# Antibody Fv variants against the FAD assembly factor SdhE

Target, SdhE from Rhodobacterales: MTELHEHRIKRLKMRSMRRGIKEMDLILQHFAERQLDGMDDAGLGQYDAMLNENDHDLYQWVTGQVAPPEPYAALIAAIRNDLPGHHV

Starting Fv: VH: QVQLVQSGAEVKKPGSSVKVSCKASGGSIRKYRTHWVRQAPGQGLEWMGEILPILDYTDYNQRFKGRVTITADESTSTAYMELSSLRSEDTAVYYCARRPDDSSGDNLSIWGQGTLVTVSS VL: DIVMTQTPLSLSVTPGQPASISCRSSQSLLFNPNPTNLHWYLQKPGQSPQLLIYEVSNRESGVPDRFSGSGSGTDFTLKISRVEAEDVGVYYCMQNVQAPYTFGQGTKLEIK

Modelled complex:
């Protein structure tokens, strides 16, 4: 059974703010609240997959400490571009 | 290892303001929350608020909202806490604290040395 | 606000004997699937607080294995299997599950 688009967005917003590192909670919540409603099913599926990754790895990717793996490169770039300031 | 180095002790009059600095020596403040915690003489620890510069995010303990302002200067790796409208009850040691760069937890293991602020008439 | 209540507020312990400190929260600290953000600090005389135990039961690097933490939900315990002179100070539990983050009142440990 296919999950309804609006239920999927609600679920992904919830998962975004329940991470193991508060900084990750804040960064992903910031992105999710601003961008998820405008994403298509393919983008939401990729976001869903990314949320299964290790929080330490995610944190390094979203803060620019380590390059993300190829499947997530565009998504991580979008998250970073949504951050305030010139050095994202 | 990052170290937090705070500004020196201050003596203030009631009604004035104080601004305490907290420099992250050997590290960056942009990607990590810096917390402020105070301790009145002979009393316990009280969380005042936090800043996460990468998001322009601050959060304050409601007890202090309206009197406390937390800021950061990324170019000097320094966080600041300003407390206004000082009262004698604000006499305390003020600490900054944060987690280590490589920590996976949400714990405060790195503490500044503390800054004594004495408010007296 | 989540109130953290420690018992006892004071301990006097003969060196080599065990000590136990209880911490209770006014509401559950469970935040699944996240670890429980209940931490223990020691403030030695004249020093800044130092982290002992994070996330209920994990010892911070450099903390002796005579320190252990346990508990879940609202009830948590710090145990010292054999108290040593260097363990003197005030012990605090702390939650950072929900802002404002809050500490227990502290438990002063003294050597007899």
């Amino acid at each position: 059974m296919t999950e309804l688009h609006e239920h999927r967005i609600k679920r992904l917003k919830m998962r975004s703010m329940r991470r193991g590192i508060k900084e990750m909670d804040l960064i992903l919540q910031h992105f999710a609240e601003r961008q998820l409603d405008g994403m298509d099913d393919a983008g939401l599926g990729q976001y869903d997959a990314m949320l299964n990754e290790n929080d330490h790895d995610l944190y390094q990717w979203v803060t620019g400490q380590v390059a993300p793996p190829e499947p997530y490169a565009a998504l991580i770039a979008a998250i970073r571009n949504d951050l305030p300031g010139h050095h994202v | 290892q990052v170290q937090l180095v705070q500004s020196g002790a201050e003596v203030k009059k009631p009604g004035s303001s104080v601004k305490v600095s907290c420099k992250a020596s050997g590290g960056s403040i942009r990607k990590y929350r810096t917390h402020w915690v105070r301790q009145a003489p002979g009393q316990g620890l009280e969380w005042m608020g936090e800043i996460l510069p990468i998001l322009d995010y601050t959060d304050y303990n409601q007890r202090f909202k309206g009197r406390v302002t937390i800021t950061a200067d990324e170019s000097t790796s320094t966080a600041y806490m300003e407390l206004s409208s000082l009262r004698s009850e604000d006499t305390a040691v003020y600490y900054c604290a944060r987690r280590p760069d490589d920590s996976s937890g949400d714990n405060l293991s790195i503490w500044g040395q503390g800054t004594l602020v004495t408010v007296s008439s | 606000d989540i109130v953290m209540t420690q018992t006892p507020l004071s301990l006097s312990v003969t060196p080599g004997q065990p000590a136990s400190i209880s911490c209770r929260s006014s509401q559950s600290l469970l935040f699944n699937p996240n670890p429980t953000n209940l931490h223990w600090y020691l403030q030695k005389p004249g020093q800044s607080p130092q982290l002992l135990i994070y996330e209920v039961s994990n010892r911070e690097s450099g903390v002796p294995d005579r320190f252990s933490g346990s508990g879940s939900g609202t009830d948590f315990t710090l145990k010292i299997s054999r108290v040593e002179a260097e363990d003197v100070g005030v012990y605090y539990c702390m939650q950072n599950v929900q802002a404002p983050y809050t500490f227990g009142q502290g438990t002063k440990l003294e050597i007899k």

The site included target residues R18 to H30, which run from a charged stretch into a hydrophobic helical face, along with Y59, T63, Q65, L83 and P84. In the starting design, heavy-chain R33 and R99 formed salt bridges with target E23, CDR-H2 covered target L26, I27, H30 and L83, and CDR-L1 met target R18 and R19. Numbering is sequential along each chain.

All structures and binding outcomes here are predictions, with no affinity measurements behind them.

## 1. Heavy-chain R33Y

Heavy-chain R33Y ranked lower than the starting design. Arginine had rested against target K22 and E23, engaging E23 through both its charge and its backbone. The variant could not be placed reliably, so the cost may have come from the lost charge or from a poorly fitting ring.

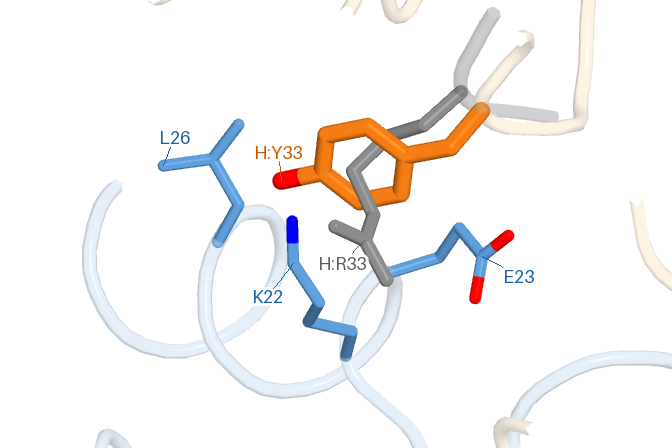
Heavy-chain R33Y beside target K22, E23 and L26, with the old side chain gray, the new one orange and target residues blue. The close-ups each come from a single predicted structure, whose polar contacts are dashed; the text goes by what most predictions agree on, which may be fewer bonds.

## 2. Heavy-chain L52I and R99F

Heavy-chain L52I with R99F was disfavored by the calculation. L52 had touched target E23 and L26, and R99 had paired with E23. No dependable pose emerged. Phenylalanine cannot form that salt bridge, but its effect could not be separated from isoleucine's different branching.

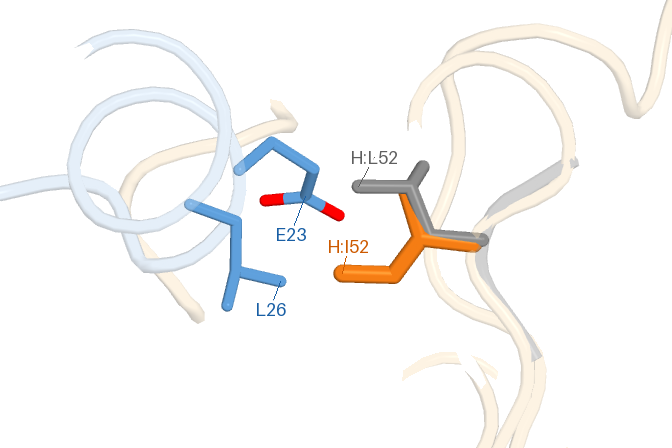
Heavy-chain L52I, laid onto the earlier pose, near target E23 and L26.

## 3. Heavy-chain L55N

Heavy-chain L55N was a predicted loss. Leucine had nestled among target L26, I27, H30 and L83. The variant's placement was uncertain, but a polar amide probably suited this largely hydrophobic patch poorly.

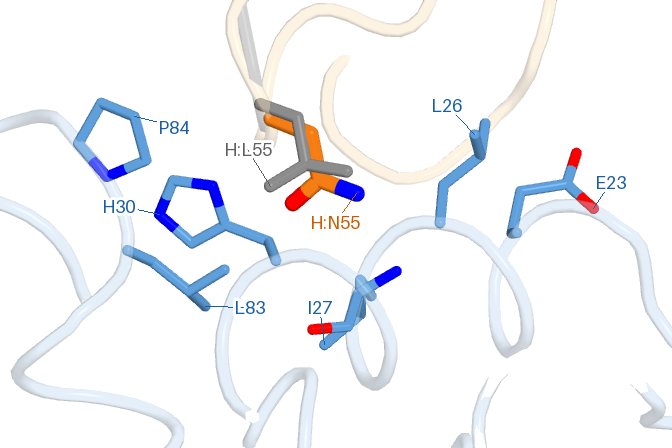
Heavy-chain L55N, laid onto the earlier pose, among target L26, I27, H30 and L83.

## 4. Heavy-chain R99L

Heavy-chain R99L scored below the starting design. It removed the CDR-H3 salt bridge to target E23 and left the binding mode unresolved. As a lone substitution, it suggested that a hydrophobic side chain was a poor replacement for arginine beside this carboxylate.

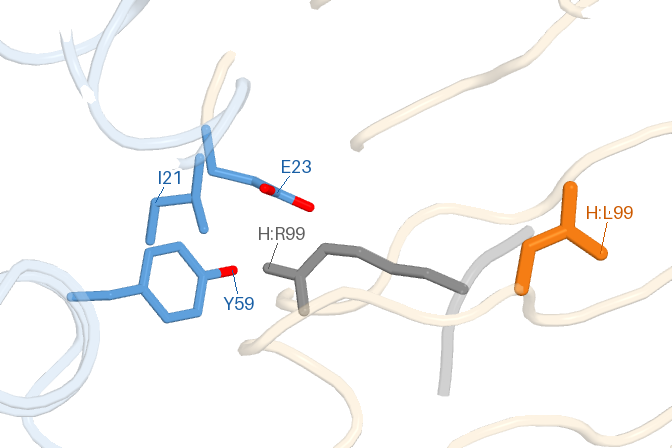
Heavy-chain R99L near target I21, E23 and Y59.

## 5. Heavy-chain R99D and light-chain Y101V

Combining heavy-chain R99D with light-chain Y101V was expected to give a weaker binder. Aspartate could repel target E23 where arginine had attracted it, whereas light-chain Y101 had only grazed target K22. Charge reversal was a plausible cause, though it was not isolated and the complex was poorly defined.

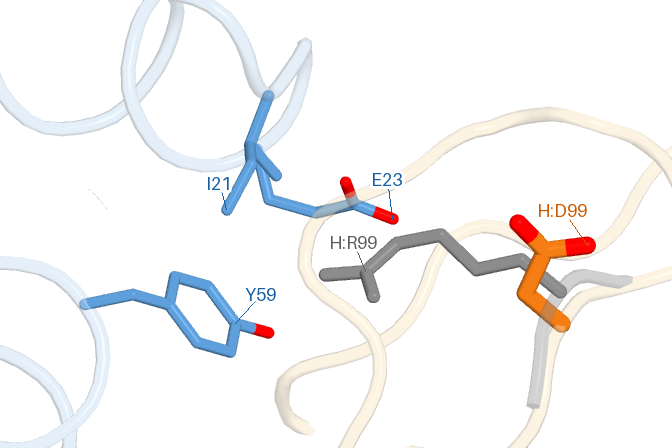
Heavy-chain R99D, laid onto the earlier pose, near target I21, E23 and Y59.

## 6. Heavy-chain R33H

Heavy-chain R33H ranked lower, leaving the starting sequence as the best design so far. Like tyrosine, histidine replaced a flexible partner of target E23 with a largely neutral ring and gave no reliable pose. Rings may fit badly at this position.

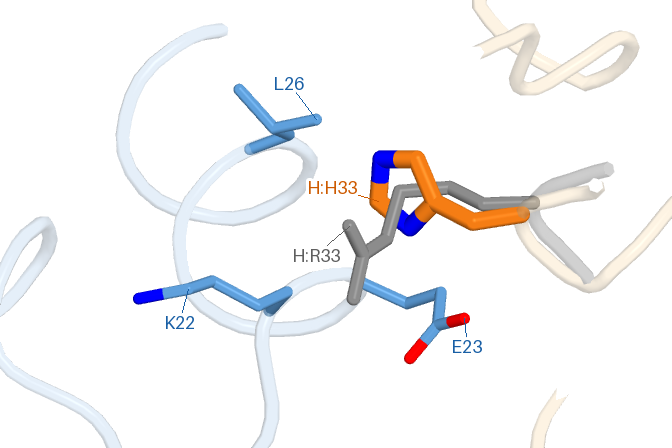
Heavy-chain R33H beside target K22, E23 and L26.

## 7. Light-chain N37D

Light-chain N37D was a predicted gain and was carried forward. Asparagine had made no consistent target contact, while the similarly sized aspartate formed a salt bridge with target K22. Heavy-chain D106 also paired with K22, suggesting that negative charge around this lysine helped. Elsewhere, heavy-chain K31 gained a hydrogen bond to target Q65, heavy-chain I54 reached target I27, and heavy-chain Y32 lost contact with target Y59.

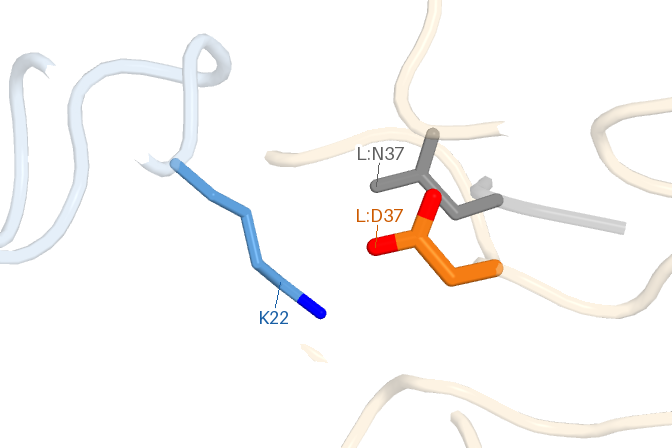
Light-chain N37D beside target K22.

## 8. Heavy-chain L52K and D106Q

Heavy-chain L52K with D106Q scored far below the best design so far. The first put a charge where leucine had lain against target E23 and L26, and the second removed an acidic partner of target K22. Either could have hurt, and there was no trustworthy structure to distinguish them.

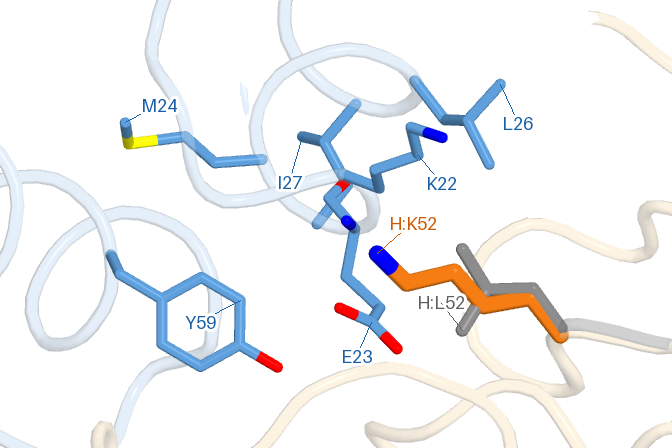
Heavy-chain L52K, laid onto the earlier pose, near target K22, E23, L26 and I27.

## 9. Heavy-chain I54M and light-chain Y101N

The calculation strongly disfavored heavy-chain I54M with light-chain Y101N. The isoleucine had contacted target I27 and L83, while the tyrosine had only brushed target K22. The variant had no clear placement, and these contacts did not readily explain so large a drop.

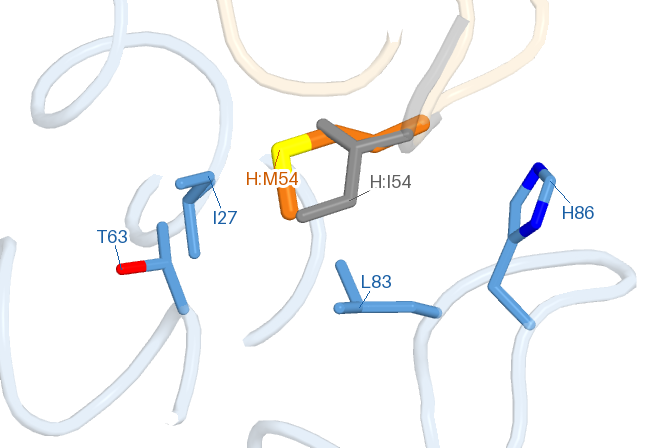
Heavy-chain I54M among target I27, T63, L83 and H86.

## 10. Light-chain P35I

Light-chain P35I ranked higher and was kept. Proline had lacked a persistent contact, and isoleucine only skimmed target R19 and G20. Nearby, however, light-chain F31 gained contact with target K22, and light-chain N32 traded its backbone hydrogen bond to target R18 for bonds to the backbone of R18 and R19. Removing proline's constraint may have let CDR-L1 settle more favorably.

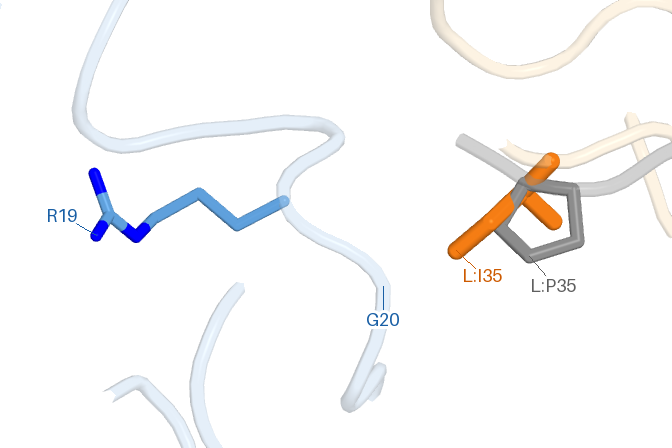
Light-chain P35I near target R19 and G20.

## 11. Heavy-chain L55T

Heavy-chain L55T was a large predicted loss. Leucine had covered target L26, I27 and H30, and the variant found no convincing pose. Threonine is shorter and more polar, so together with step 3 this pointed to a need for hydrophobic bulk here.

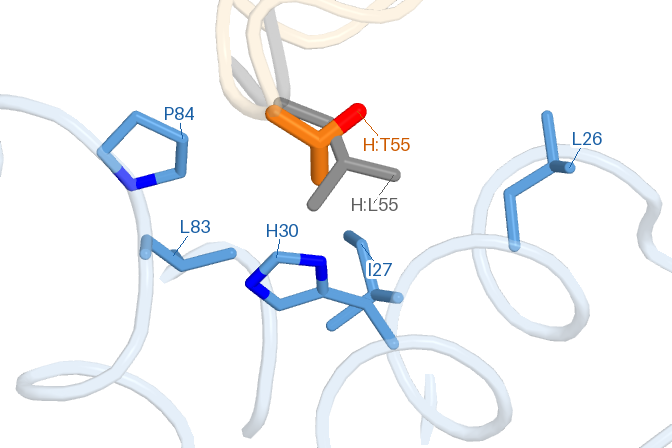
Heavy-chain L55T, laid onto the earlier pose, among target L26, I27, H30 and L83.

## 12. Heavy-chain R33A and N107E

Heavy-chain R33A with N107E was favored by the calculation, and both were retained. Alanine gave up the salt bridge to target E23 and the contact with K22, but still touched E23 and kept the backbone hydrogen bond. Position 107, previously without a stable contact, took over from heavy-chain D106 in pairing with target K22, despite lying near the like-charged E23. Heavy-chain S103 also met target Y59, and light-chain F31 gained a backbone hydrogen bond to target R18.

Arginine at heavy-chain 33 was therefore dispensable in this setting, although neither substitution could be credited alone.

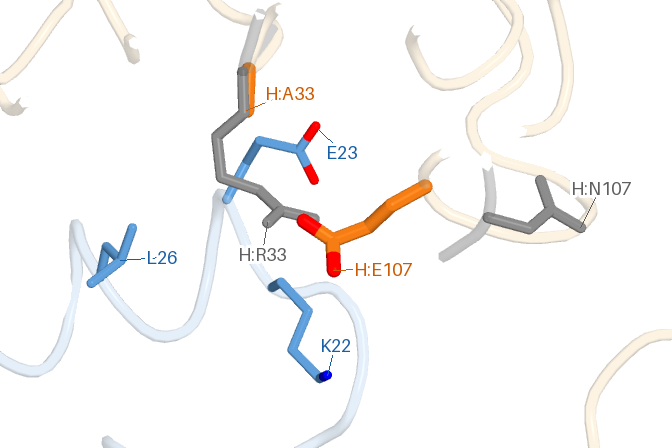
Heavy-chain R33A and N107E near target K22, E23 and L26.

## 13. Heavy-chain A33P

Heavy-chain A33P ranked far lower than the best design so far. Alanine's backbone had hydrogen-bonded to target E23, and proline has no amide hydrogen to donate. Losing that bond or distorting CDR-H1 was a likely cause, though the modelled complex was too uncertain to confirm either.

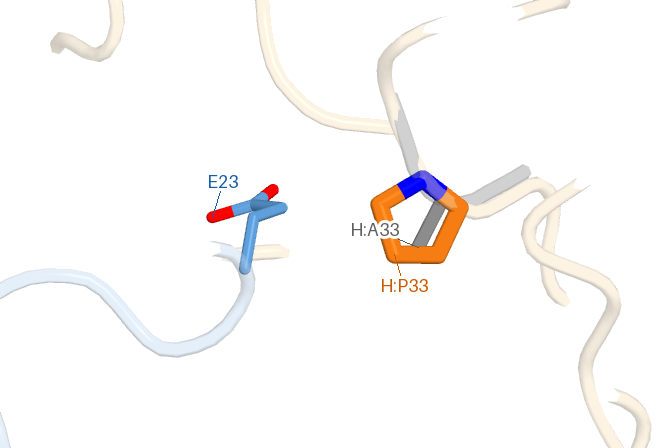
Heavy-chain A33P beside target E23.

## 14. Heavy-chain E107D and light-chain N96Y

The variant with heavy-chain E107D and light-chain N96Y was expected to be a weaker binder. Tyrosine kept asparagine's backbone hydrogen bond to target K22 and added packing, but aspartate lost glutamate's salt bridge to that lysine. Heavy-chain S103 also left target Y59. The shorter acid may have lacked the reach, or the tyrosine may have crowded it out.

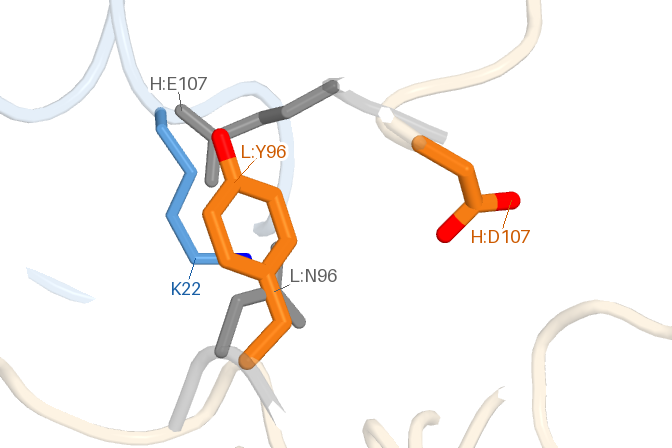
Light-chain N96Y and heavy-chain E107D around target K22.

## 15. Heavy-chain K31G and light-chain F31Y

Heavy-chain K31G with light-chain F31Y scored above the best design so far, and both were carried forward. Tyrosine preserved phenylalanine's contacts with target R18, G20 and K22 and added a hydrogen bond to target D25. Glycine shed lysine's contacts with target T63 and Q65 but kept the backbone bond to Y59. Neighboring heavy-chain Y32 now lay against Y59 and Q65 and hydrogen-bonded to the latter. Either set of changes could have supplied the gain.

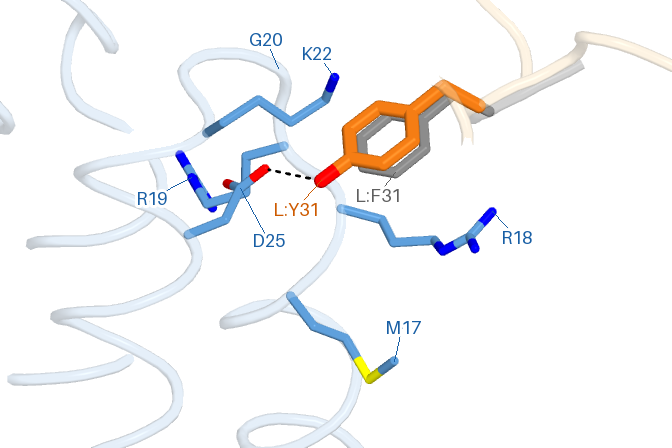
Light-chain F31Y among target R18, G20, K22 and D25.

## 16. Light-chain Y31A and N96H

Light-chain Y31A with N96H was a predicted loss. Histidine maintained the backbone bond to target K22, but alanine reduced tyrosine's contacts with target R18, G20, K22 and D25 to a faint touch on R18. Heavy-chain E107 also lost its salt bridge to K22. New CDR-H3 contacts with target I21, E23 and H56 apparently did not compensate. The missing ring was a likely contributor, though it was not tested alone.

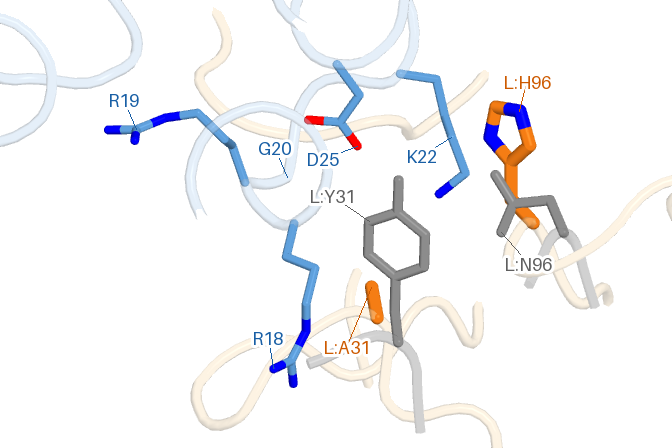
Light-chain Y31A and N96H near target R18, G20, K22 and D25.

## 17. Heavy-chain L55Y and E107Y

Heavy-chain L55Y with E107Y ranked lower. Tyrosine at 55 still met target L26 and H30, adding a hydrogen bond to H30 and a contact with P84, but it lost I27 and L83. Tyrosine at 107 disengaged from target K22, and heavy-chain D106 resumed that pairing. Poorer hydrophobic fit, loss of the glutamate, or both may have been responsible.

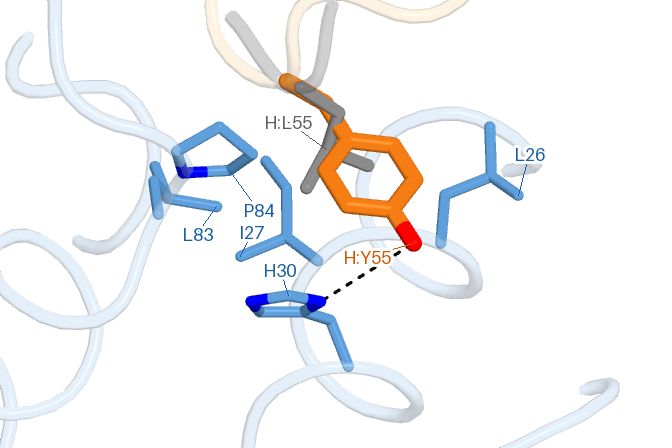
Heavy-chain L55Y among target L26, I27, H30, L83 and P84.

## The best design and what SdhE wants from a binder

The best design came from step 15: VH: QVQLVQSGAEVKKPGSSVKVSCKASGGSIRGYATHWVRQAPGQGLEWMGEILPILDYTDYNQRFKGRVTITADESTSTAYMELSSLRSEDTAVYYCARRPDDSSGDELSIWGQGTLVTVSS VL: DIVMTQTPLSLSVTPGQPASISCRSSQSLLYNPNITDLHWYLQKPGQSPQLLIYEVSNRESGVPDRFSGSGSGTDFTLKISRVEAEDVGVYYCMQNVQAPYTFGQGTKLEIK

It carried heavy-chain K31G, R33A and N107E with light-chain F31Y, P35I and N37D. It ranked far above the start, and its interface was predicted with confidence.

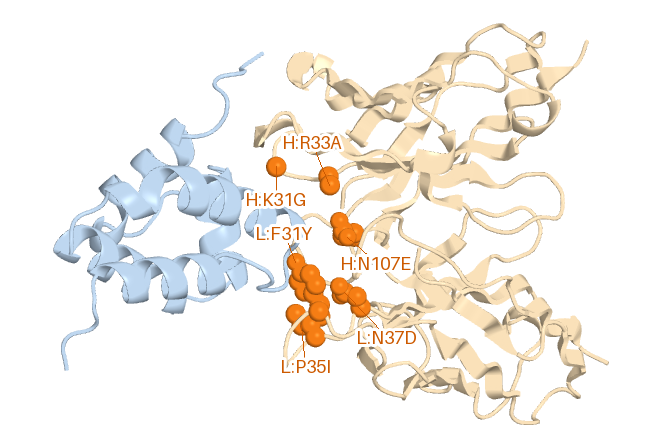
The final complex, with SdhE pale blue, the Fv pale orange and side chains that differ from the start as orange spheres.

The predictions favored opposite charges for the adjacent target residues K22 and E23. K22 was served by aspartate at light-chain 37 and glutamate at heavy-chain 107, with the cleaner evidence for the aspartate. E23 was served by arginine at heavy-chain 99 and the backbone of heavy-chain 33, where alanine sufficed alongside E107.

They also favored aliphatic side chains over target L26, I27 and L83, most clearly leucine at heavy-chain 55. Heavy-chain L52 and I54 shared this patch but were varied only in paired substitutions. Along target R18 to D25, the preferred arrangement had tyrosine at light-chain 31, offering both a ring and a hydroxyl, and isoleucine in place of proline at light-chain 35.

On the heavy chain, the predictions argued against proline or aromatic rings at 33, small polar residues at 55, and hydrophobic or acidic residues at 99. Paired substitutions gave more tentative warnings against shortening or neutralizing heavy-chain E107 and removing the ring of light-chain Y31.